The target is a thioredoxin family protein from *Sutterella*, possibly a single domain of a longer chain. The starting binder is an antibody Fv, a heavy-chain and a light-chain variable domain, and residues are numbered sequentially along each chain. Everything said here about structure and binding comes from computation; none of it was measured at the bench.

Target sequence: MSDSRAILELTRRIASGSPVFLFFSGSWCGACRAMKPLFLSAAKNHSARAEFAVADIEEATYLAADCGVSSLPAIVFFKGGEDVDMLAGRFAAGELEAFITRMLA

Starting design: VH: EVQLVESGGGLVKPGGSLRLSCAASGFTISDYWMSWVRQTPEKRLEWVATIQYLKGRTYFPDSVQGRFTISRDNAKNSLYLQMNSLRAEDTAVYYCARNGLDGYGGGLDSWGQGTTVTVSS VL: DIVMTQTPLSLSVTPGQPASISCKSSQSLLDGFKLNNLNWYLQKPGQSPQLLIYLASKRASGVPDRFSGSGSGTDFTLKISRVEAEDVGVYYCLQSLNQRYTFGGGTKVEIK

Modelled complex:
Amino acid sequence: MSDSRAILELTRRIASGSPVFLFFSGSWCGACRAMKPLFLSAAKNHSARAEFAVADIEEATYLAADCGVSSLPAIVFFKGGEDVDMLAGRFAAGELEAFITRMLA
Amino acid sequence: EVQLVESGGGLVKPGGSLRLSCAASGFTISDYWMSWVRQTPEKRLEWVATIQYLKGRTYFPDSVQGRFTISRDNAKNSLYLQMNSLRAEDTAVYYCARNGLDGYGGGLDSWGQGTTVTVSS
Amino acid sequence: DIVMTQTPLSLSVTPGQPASISCKSSQSLLDGFKLNNLNWYLQKPGQSPQLLIYLASKRASGVPDRFSGSGSGTDFTLKISRVEAEDVGVYYCLQSLNQRYTFGGGTKVEIK
């Protein structure tokens, strides 16, 4: 089963309107490796209110294009089938928490 | 088995309109980006339209922008190309094509057999 | 628009011999994700095009391993290690950067 099938299934949940935070990552991306643990840690505190998922950019190029992601890392929030906002680049844990809190407000 | 079947081609006068249809089977059309590509009598391939899956955003080259629209009907699992203000240079075989899943880098992994549009006085 | 230039315009190949096709773009096809947005297609006589190679070097499902793609940025190559009779047709490259697509002019491959 390819990772592209998992992205297809995630895309269906996004299209159905489910709230999703999606972290776009790449295997070559050092900043992504540094930021991913922060994303997963914050997800533990908020998973009851939204889905938190990680996508490898090589398996998610169309999804990234569809929501305007042009560089890594990026976290996109989806609600009601729409990309609502994005946190791009390196971030501190506090910035991430503020972003999540604002999106779920 | 993935299949794409185009229809609606024919002879039309310059300035006229034509609507092409593409019936998809073997997959759910709303899960994929879908495209139209035409092949001129000189055998050049030209992209003419793409529709994205989430937001349904549409993209067109300048040569057809404002004259062509792309749409889909998810209940009928079908793709459409509405062509208005047709010109002689729009004469071509029109292919419906599926963009591969994420990770295919814009690759068109399934193509129909094509439908011929001739724009002539 | 990104211009795609294919060379040669045609090839005549003895079966079992290699073939090589060049595709050059007027600007880099590398995106911000370090992916090369270049695809190769084969159109056999009387058929619609079929995808051979995506992301410059990855073979599509069902494509024999005698087909290989290479290159980056502006210079790309499709190689057929041993041409077979069913490989006859016109080969096209396609750039897909920024969801705006342009094809190369095609390279006709024939058996002599």

The starting design was modelled across a patch made of helix faces and neighboring loops. Its heavy chain covered the helical side. In CDR-H1, heavy-chain Asp31 formed a salt bridge with the target's Arg12, and heavy-chain Trp33 lay against the target's Tyr62 and Ala65. CDR-H2 ran along the target's Asp66, with heavy-chain Lys55 reaching the target's Asp83. CDR-H3 gathered around the target's Tyr62. The light chain covered the loops: light-chain Phe33 sat among the target's Ile57, Val69, Ser70, Ser71 and Leu72, while light-chain Lys58 paired with the target's Glu58. This design was the first "current lead", the version against which each mutant was compared.

## Mutant 1: heavy-chain L54Y and G100L

This mutant carried L54Y in CDR-H2 and G100L in CDR-H3. With both substitutions, the binder was predicted to bind the target far less strongly, so the current lead stayed. Heavy-chain Leu54 had packed against the target's Thr11, Ile14, Ala15 and Asp66, and its backbone hydrogen-bonded to Asp66; Gly100 had made only slight contact with the target's Tyr62. The mutant could not be placed on the target with confidence, so there were no new contacts to read. Added bulk at two snug positions may have been the problem, but the pair was not separated.

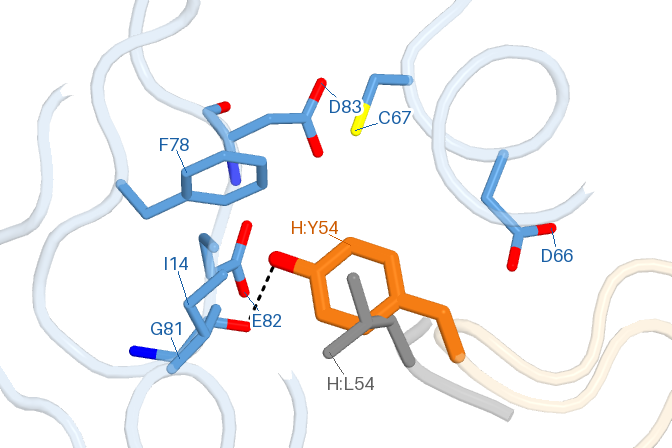
Heavy-chain L54Y near the target's Ile14, Asp66 and Asp83, with the old side chain in gray, the new one in orange and the target's residues in blue. Only one of the repeated predictions is pictured each time, with dashes for its possible hydrogen bonds; some don't hold up in repeat predictions, and the text doesn't count them.

## Mutant 2: heavy-chain G103F and G106D, light-chain K58W

Two substitutions fell in CDR-H3, G103F and G106D, and one in CDR-L2, K58W. On this prediction, the trio would make binding much weaker, and the lead was kept. Light-chain Lys58 had held a salt bridge with the target's Glu58, which tryptophan, having no charge, cannot replace. Heavy-chain Gly103 had lightly touched the target's Glu58 to Thr61, and the backbone of Gly106 had hydrogen-bonded to the target's Tyr62. No trustworthy placement emerged, so the blame cannot be divided.

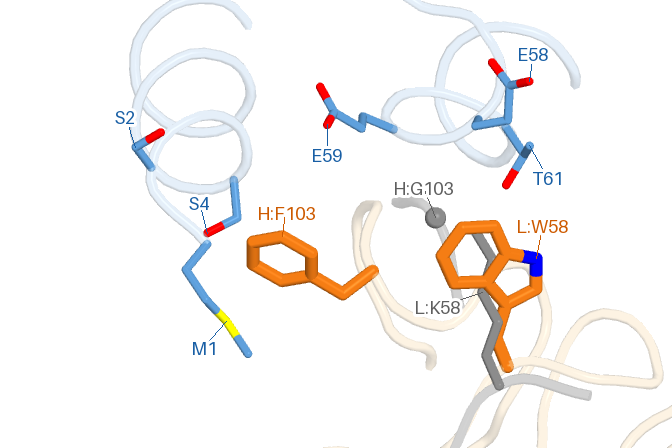
Heavy-chain G103F and light-chain K58W near the target's Glu58, Glu59 and Thr61.

## Mutant 3: heavy-chain L101G and light-chain G32S

Here L101G, in CDR-H3, was joined by G32S, in CDR-L1. Adding both should have made binding no different, by prediction, and the current lead was retained. Heavy-chain Leu101 had packed on the target's Ser4 and Leu8; glycine gave that up and only grazed Tyr62. Light-chain Ser32 gained a hydrogen bond to the backbone of the target's Ser70. One change may have offset the other, though the mutant cannot show this.

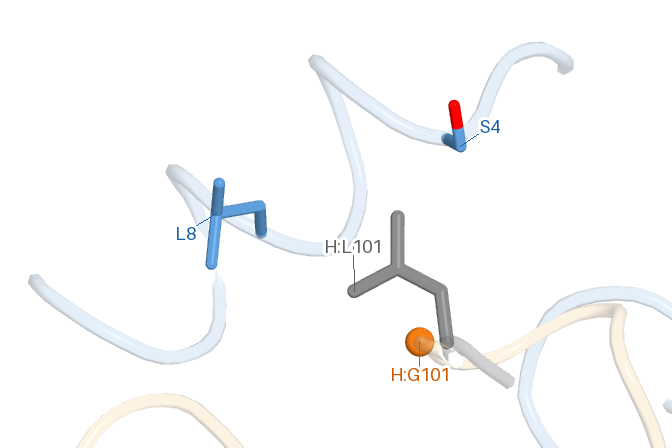
Heavy-chain L101G near the target's Ser4 and Leu8.

## Mutant 4: heavy-chain W33L and G107Y

W33L changed CDR-H1 and G107Y changed CDR-H3. The outcome: a binder likely much looser than the current lead, which therefore stood. Heavy-chain Trp33 had spread over the target's Tyr62 and Ala65, while Gly107 had only brushed Tyr62. The mutant's position on the target was too uncertain to interpret. Leucine is smaller than tryptophan and lacks its aromatic ring, which may have cost contact with Tyr62, but G107Y could equally have contributed.

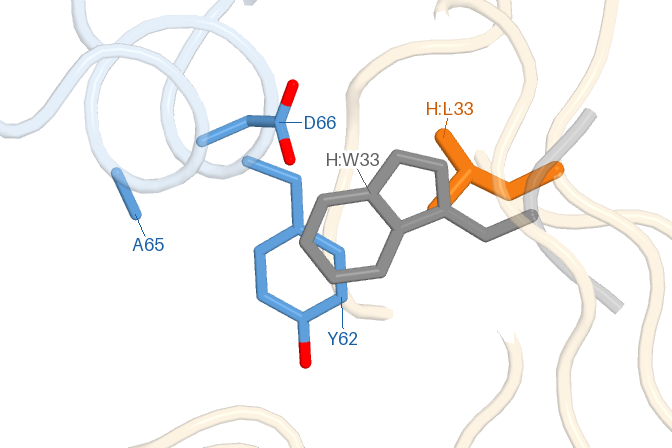
Heavy-chain W33L near the target's Tyr62, Ala65 and Asp66.

## Mutant 5: heavy-chain K55S and D102R

K55S lay in CDR-H2 and D102R in CDR-H3. If the binder was edited by both, it was predicted to bind less strongly, and the lead did not change. Ser55 lost the lysine's salt bridge with the target's Asp83 but hydrogen-bonded to Asp66. Heavy-chain Asp102 had hydrogen-bonded to the backbone of the target's Tyr62 and Leu63; Arg102 instead made a salt bridge with the target's Glu59. The new charge pair evidently did not compensate for everything lost, although the two substitutions cannot be weighed separately.

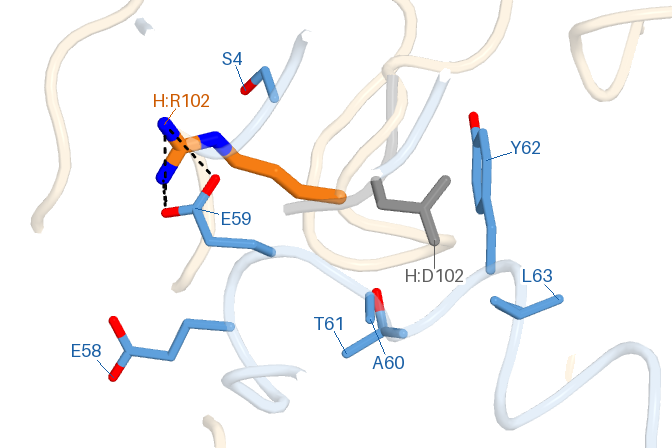
Heavy-chain D102R near the target's Glu58, Glu59, Tyr62 and Leu63.

## Mutant 6: heavy-chain W33K

This single substitution returned to CDR-H1. On this prediction, W33K would make binding far weaker, so the lead was unchanged. Heavy-chain Trp33 had packed on the target's Tyr62 and Ala65, and with lysine there the model no longer settled on a dependable pose. Because nothing else was altered, the loss belongs to this position. Lysine's flexible, charged chain is probably a poor substitute for a broad aromatic surface.

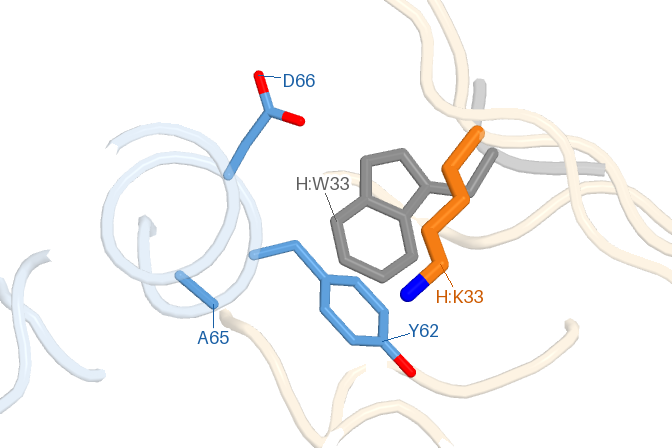
Heavy-chain W33K near the target's Tyr62, Ala65 and Asp66.

## Mutant 7: light-chain L35F

L35F replaced one hydrophobic side chain in CDR-L1 with a larger, aromatic one. Adding it should have made binding no different, according to the prediction, and the lead was kept. Light-chain Leu35 had packed on the target's Glu58; Phe35 also reached Ile57 and Thr61. Elsewhere, the hydrogen bond from the backbone of light-chain Phe33 to the target's Trp28 disappeared, which may have balanced the gain.

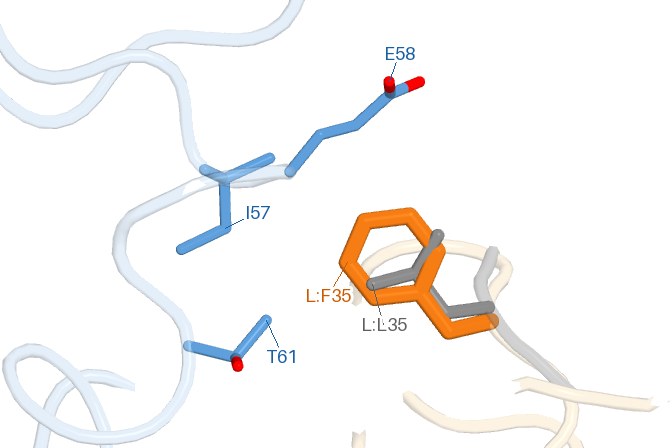
Light-chain L35F near the target's Ile57, Glu58 and Thr61.

## Mutant 8: heavy-chain Q52L

Q52L exchanged a polar CDR-H2 side chain for a greasy one of similar size. The binder was likely looser than the current lead, which held its place. Both heavy-chain Gln52 and its replacement packed on the target's Asp66, so the contact itself survived. Its character did not: a hydrophobic side chain is probably less at ease beside an acid. Neighboring heavy-chain Leu54 also lost its packing on the target's Ala15.

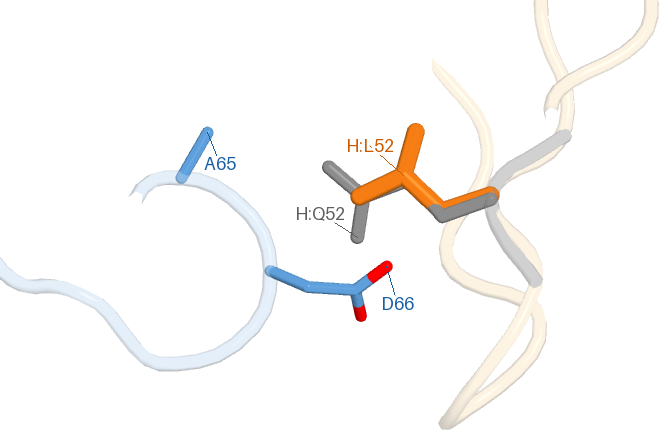
Heavy-chain Q52L near the target's Ala65 and Asp66.

## Mutant 9: heavy-chain K55G

K55G removed an entire side chain from CDR-H2. If edited this way, the binder was predicted to bind far less strongly, and the lead remained. Heavy-chain Lys55 had formed a salt bridge with the target's Asp83, which glycine, with no side chain, cannot make. The mutant had no reliable placement, so nothing further can be said about its interface.

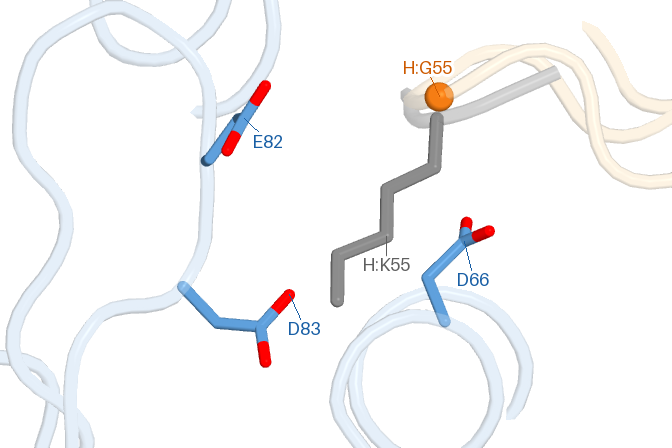
Heavy-chain K55G near the target's Asp66, Glu82 and Asp83.

## Mutant 10: heavy-chain Q52A

Q52A trimmed the same CDR-H2 position altered in mutant 8. On this prediction, the substitution would make binding stronger, and the mutant became the current lead. Heavy-chain Gln52 had packed on the target's Asp66, whereas Ala52 hardly met it. Losing contact and improving looks odd, but a small side chain may simply sit more comfortably here than a larger one.

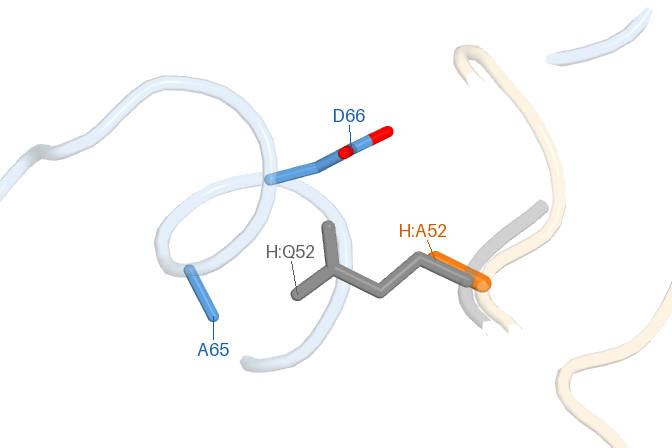
Heavy-chain Q52A near the target's Ala65 and Asp66.

## Mutant 11: light-chain Q99N

Q99N, in CDR-L3, shortened a polar side chain while keeping its chemistry. Added to the new lead, it should have made binding no different, as modelled, and was not carried forward. Light-chain Gln99 had touched the target's Ala65 only lightly; Asn99 did the same and also skimmed Tyr62. The salt bridge between light-chain Lys58 and the target's Glu58 was lost, yet the contacts do not explain why this carried no visible penalty.

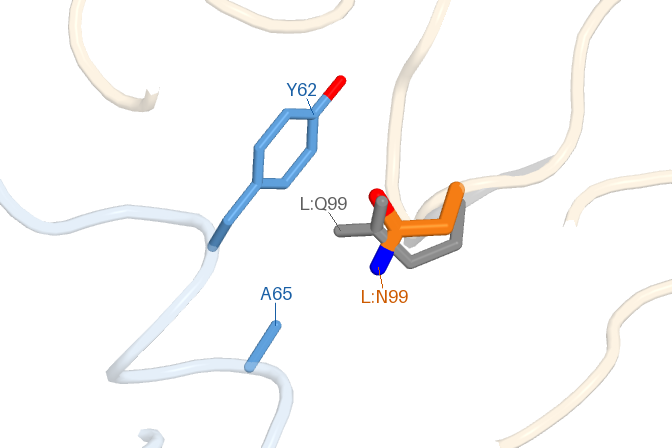
Light-chain Q99N near the target's Tyr62 and Ala65.

## Mutant 12: heavy-chain G103F and light-chain F33R

G103F, in CDR-H3, was paired with F33R, in CDR-L1. The result was a binder likely much looser than the current lead, which stayed in place. Light-chain Phe33 had packed on the target's Ile57, Ala64, Val69, Ser70, Ser71 and Leu72; Arg33 kept only Ile57. Heavy-chain Phe103 gained packing on the target's Ser4. A charged arginine probably suits this partly hydrophobic pocket poorly, though G103F may share the blame.

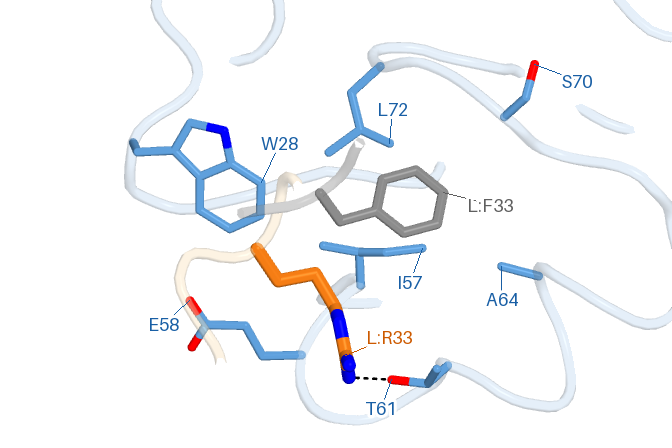
Light-chain F33R near the target's Ile57, Ala64, Ser70 and Leu72.

## Mutant 13: heavy-chain K55R

K55R kept the positive charge in CDR-H2. With this substitution, the binder was predicted to bind just as strongly, and the lead was left as it was. Heavy-chain Lys55 and Arg55 both formed a salt bridge with the target's Asp83. Preserving the charge is the likely reason for so little change.

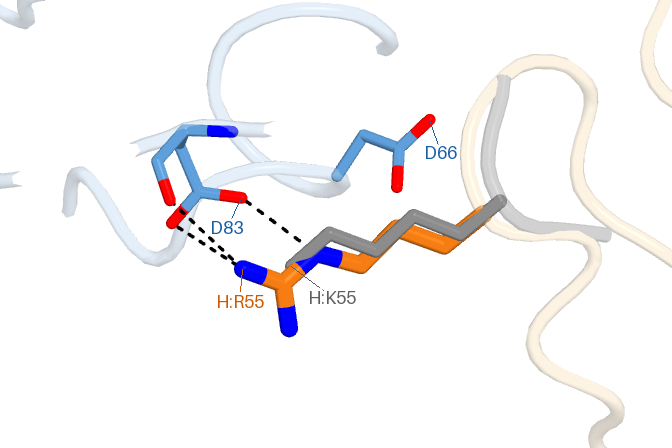
Heavy-chain K55R near the target's Asp66 and Asp83.

## Mutant 14: heavy-chain K55Y, G103Y and G105M

K55Y changed CDR-H2, while G103Y and G105M changed CDR-H3. On this prediction, the three together would make binding stronger, and all were carried into a new lead. Tyr55 gave up the lysine's salt bridge but packed on the target's Asp66, Glu82 and Asp83 and hydrogen-bonded to Asp83. Met105 packed on the target's Tyr62, where Gly105 had only grazed Thr61. Tyr103, like Gly103, made only faint contact. The wider set of contacts may have helped, but no single substitution can claim the gain.

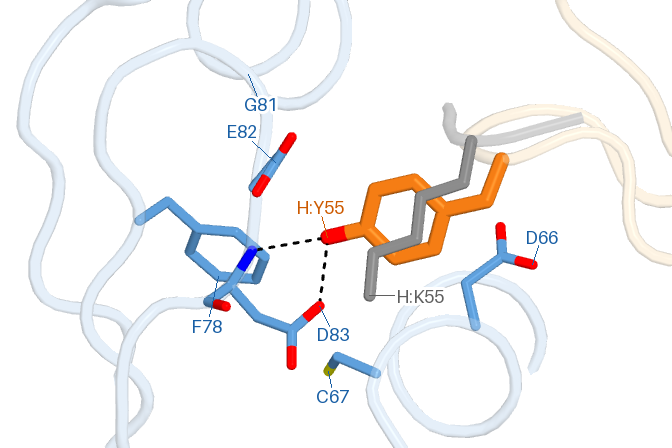
Heavy-chain K55Y near the target's Asp66, Glu82 and Asp83.

## Mutant 15: light-chain L55F

L55F enlarged a hydrophobic side chain in CDR-L2. Adding it should have made binding much weaker, by prediction, so the lead was kept. Light-chain Leu55 and Phe55 both packed on the target's Glu58, and the listed contacts do not account for so large a drop. Phenylalanine's extra size may have fitted badly, but that is only a guess.

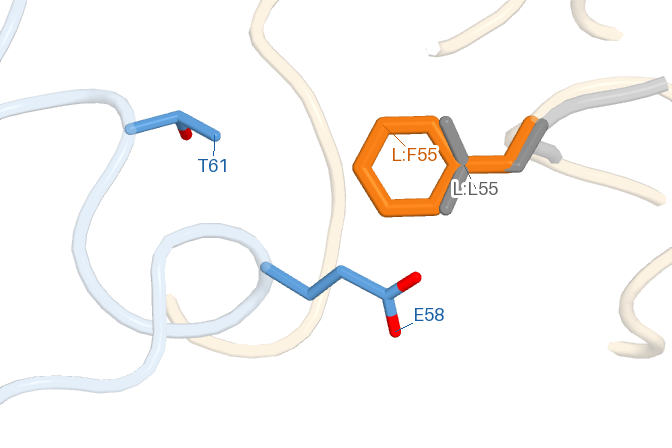
Light-chain L55F near the target's Glu58 and Thr61.

## Mutant 16: heavy-chain Y53G and Y55S

Both substitutions, Y53G and Y55S, cut away tyrosine side chains in CDR-H2. The binder was likely tighter than the current lead, and the mutant took over that role. Heavy-chain Tyr53 had packed on the target's Thr11 and Tyr62; Gly53 only skimmed Asp66. Ser55 lost Tyr55's contacts with the target's Glu82 and Asp83 but hydrogen-bonded to Asp66 through both its side chain and its backbone. Heavy-chain Trp33 gained a hydrogen bond to Asp66 too. This polar focus on one acid may explain the improvement, which belongs to the pair.

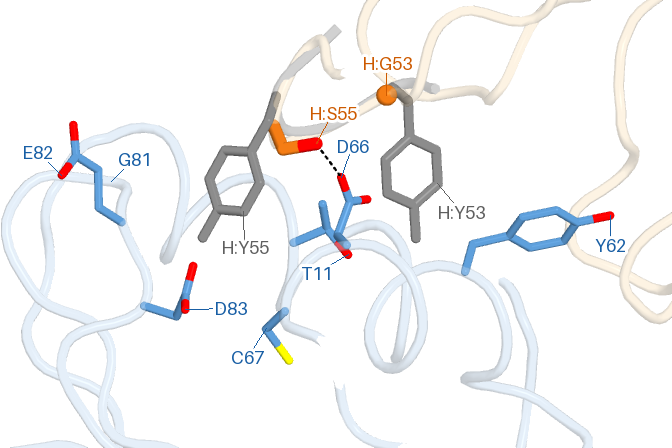
Heavy-chain Y53G and Y55S near the target's Thr11, Tyr62, Asp66 and Asp83.

## Mutant 17: heavy-chain D31K and L101T

D31K changed CDR-H1 and L101T changed CDR-H3. If edited by both, the binder was predicted to bind far less strongly, and the lead stood. Heavy-chain Asp31 had formed a salt bridge with the target's Arg12; lysine would place two positive charges together. Leu101 had packed on the target's Leu8. No dependable pose was found. The charge reversal is a plausible cause, but L101T was not tested apart from it.

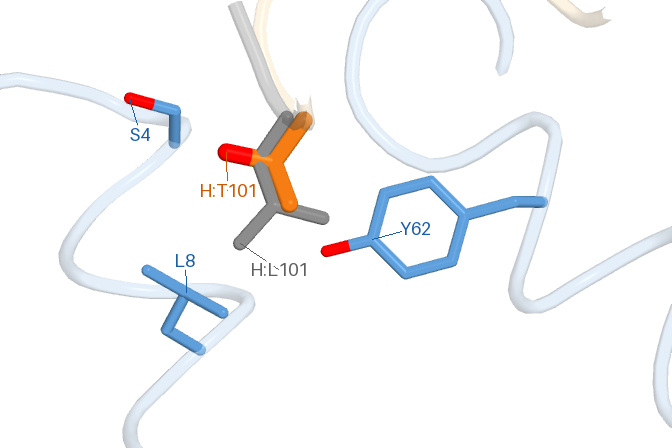
Heavy-chain L101T near the target's Ser4, Leu8 and Tyr62.

## The final design

The best design overall was mutant 16, which carried heavy-chain Q52A, Y53G, K55S, G103Y and G105M relative to the start. It was predicted to bind far more strongly than the starting design.

Final design: VH: EVQLVESGGGLVKPGGSLRLSCAASGFTISDYWMSWVRQTPEKRLEWVATIAGLSGRTYFPDSVQGRFTISRDNAKNSLYLQMNSLRAEDTAVYYCARNGLDYYMGGLDSWGQGTTVTVSS VL: DIVMTQTPLSLSVTPGQPASISCKSSQSLLDGFKLNNLNWYLQKPGQSPQLLIYLASKRASGVPDRFSGSGSGTDFTLKISRVEAEDVGVYYCLQSLNQRYTFGGGTKVEIK

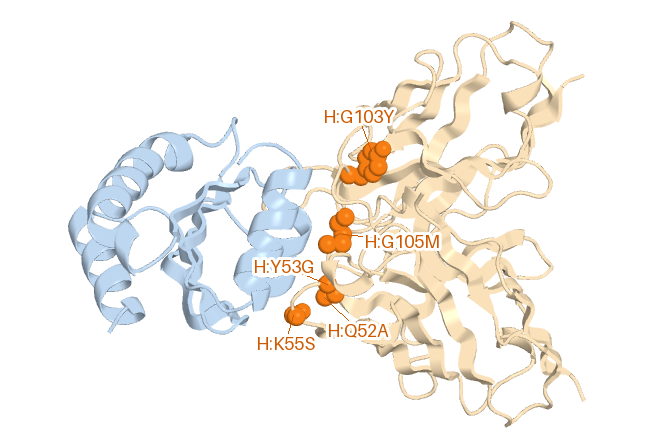
The whole final complex, with the target in pale blue, the binder in pale orange and the side chains that differ from the start as orange spheres.

## What this target wants from a binder

The predictions favor a broad aromatic side chain at heavy-chain position 33, against the target's Tyr62 and Ala65; lysine alone was costly there, and leucine failed in company. At heavy-chain 52, small alanine was preferred over glutamine, and leucine was worse. Heavy-chain 55 favored a side chain able to engage the target's Asp66 or Asp83: lysine and arginine were equivalent, serine and tyrosine both appeared in improved combinations, and bare glycine was strongly disfavored. Serine also appeared in a weaker mutant, alongside D102R, so its neighbors matter.

Other lessons are less certain. Keeping heavy-chain Asp31 opposite the target's Arg12, and heavy-chain Asp102 rather than arginine, looks prudent, but both were tested only in combinations. The same applies to light-chain Phe33 in its pocket and light-chain Lys58 facing the target's Glu58. Heavy-chain Leu101 may be more negotiable, since glycine there came with no net change. At heavy-chain 103, phenylalanine appeared only in failures and tyrosine in a success, always with other substitutions.

On the light chain, position 35 accepted leucine or phenylalanine, and position 99 accepted glutamine or asparagine. Position 55 favored leucine and strongly disfavored phenylalanine. Overall, the predictions favor polar contact with the target's Asp66, aromatic cover over its Tyr62, and caution about adding bulk where the fit is already close.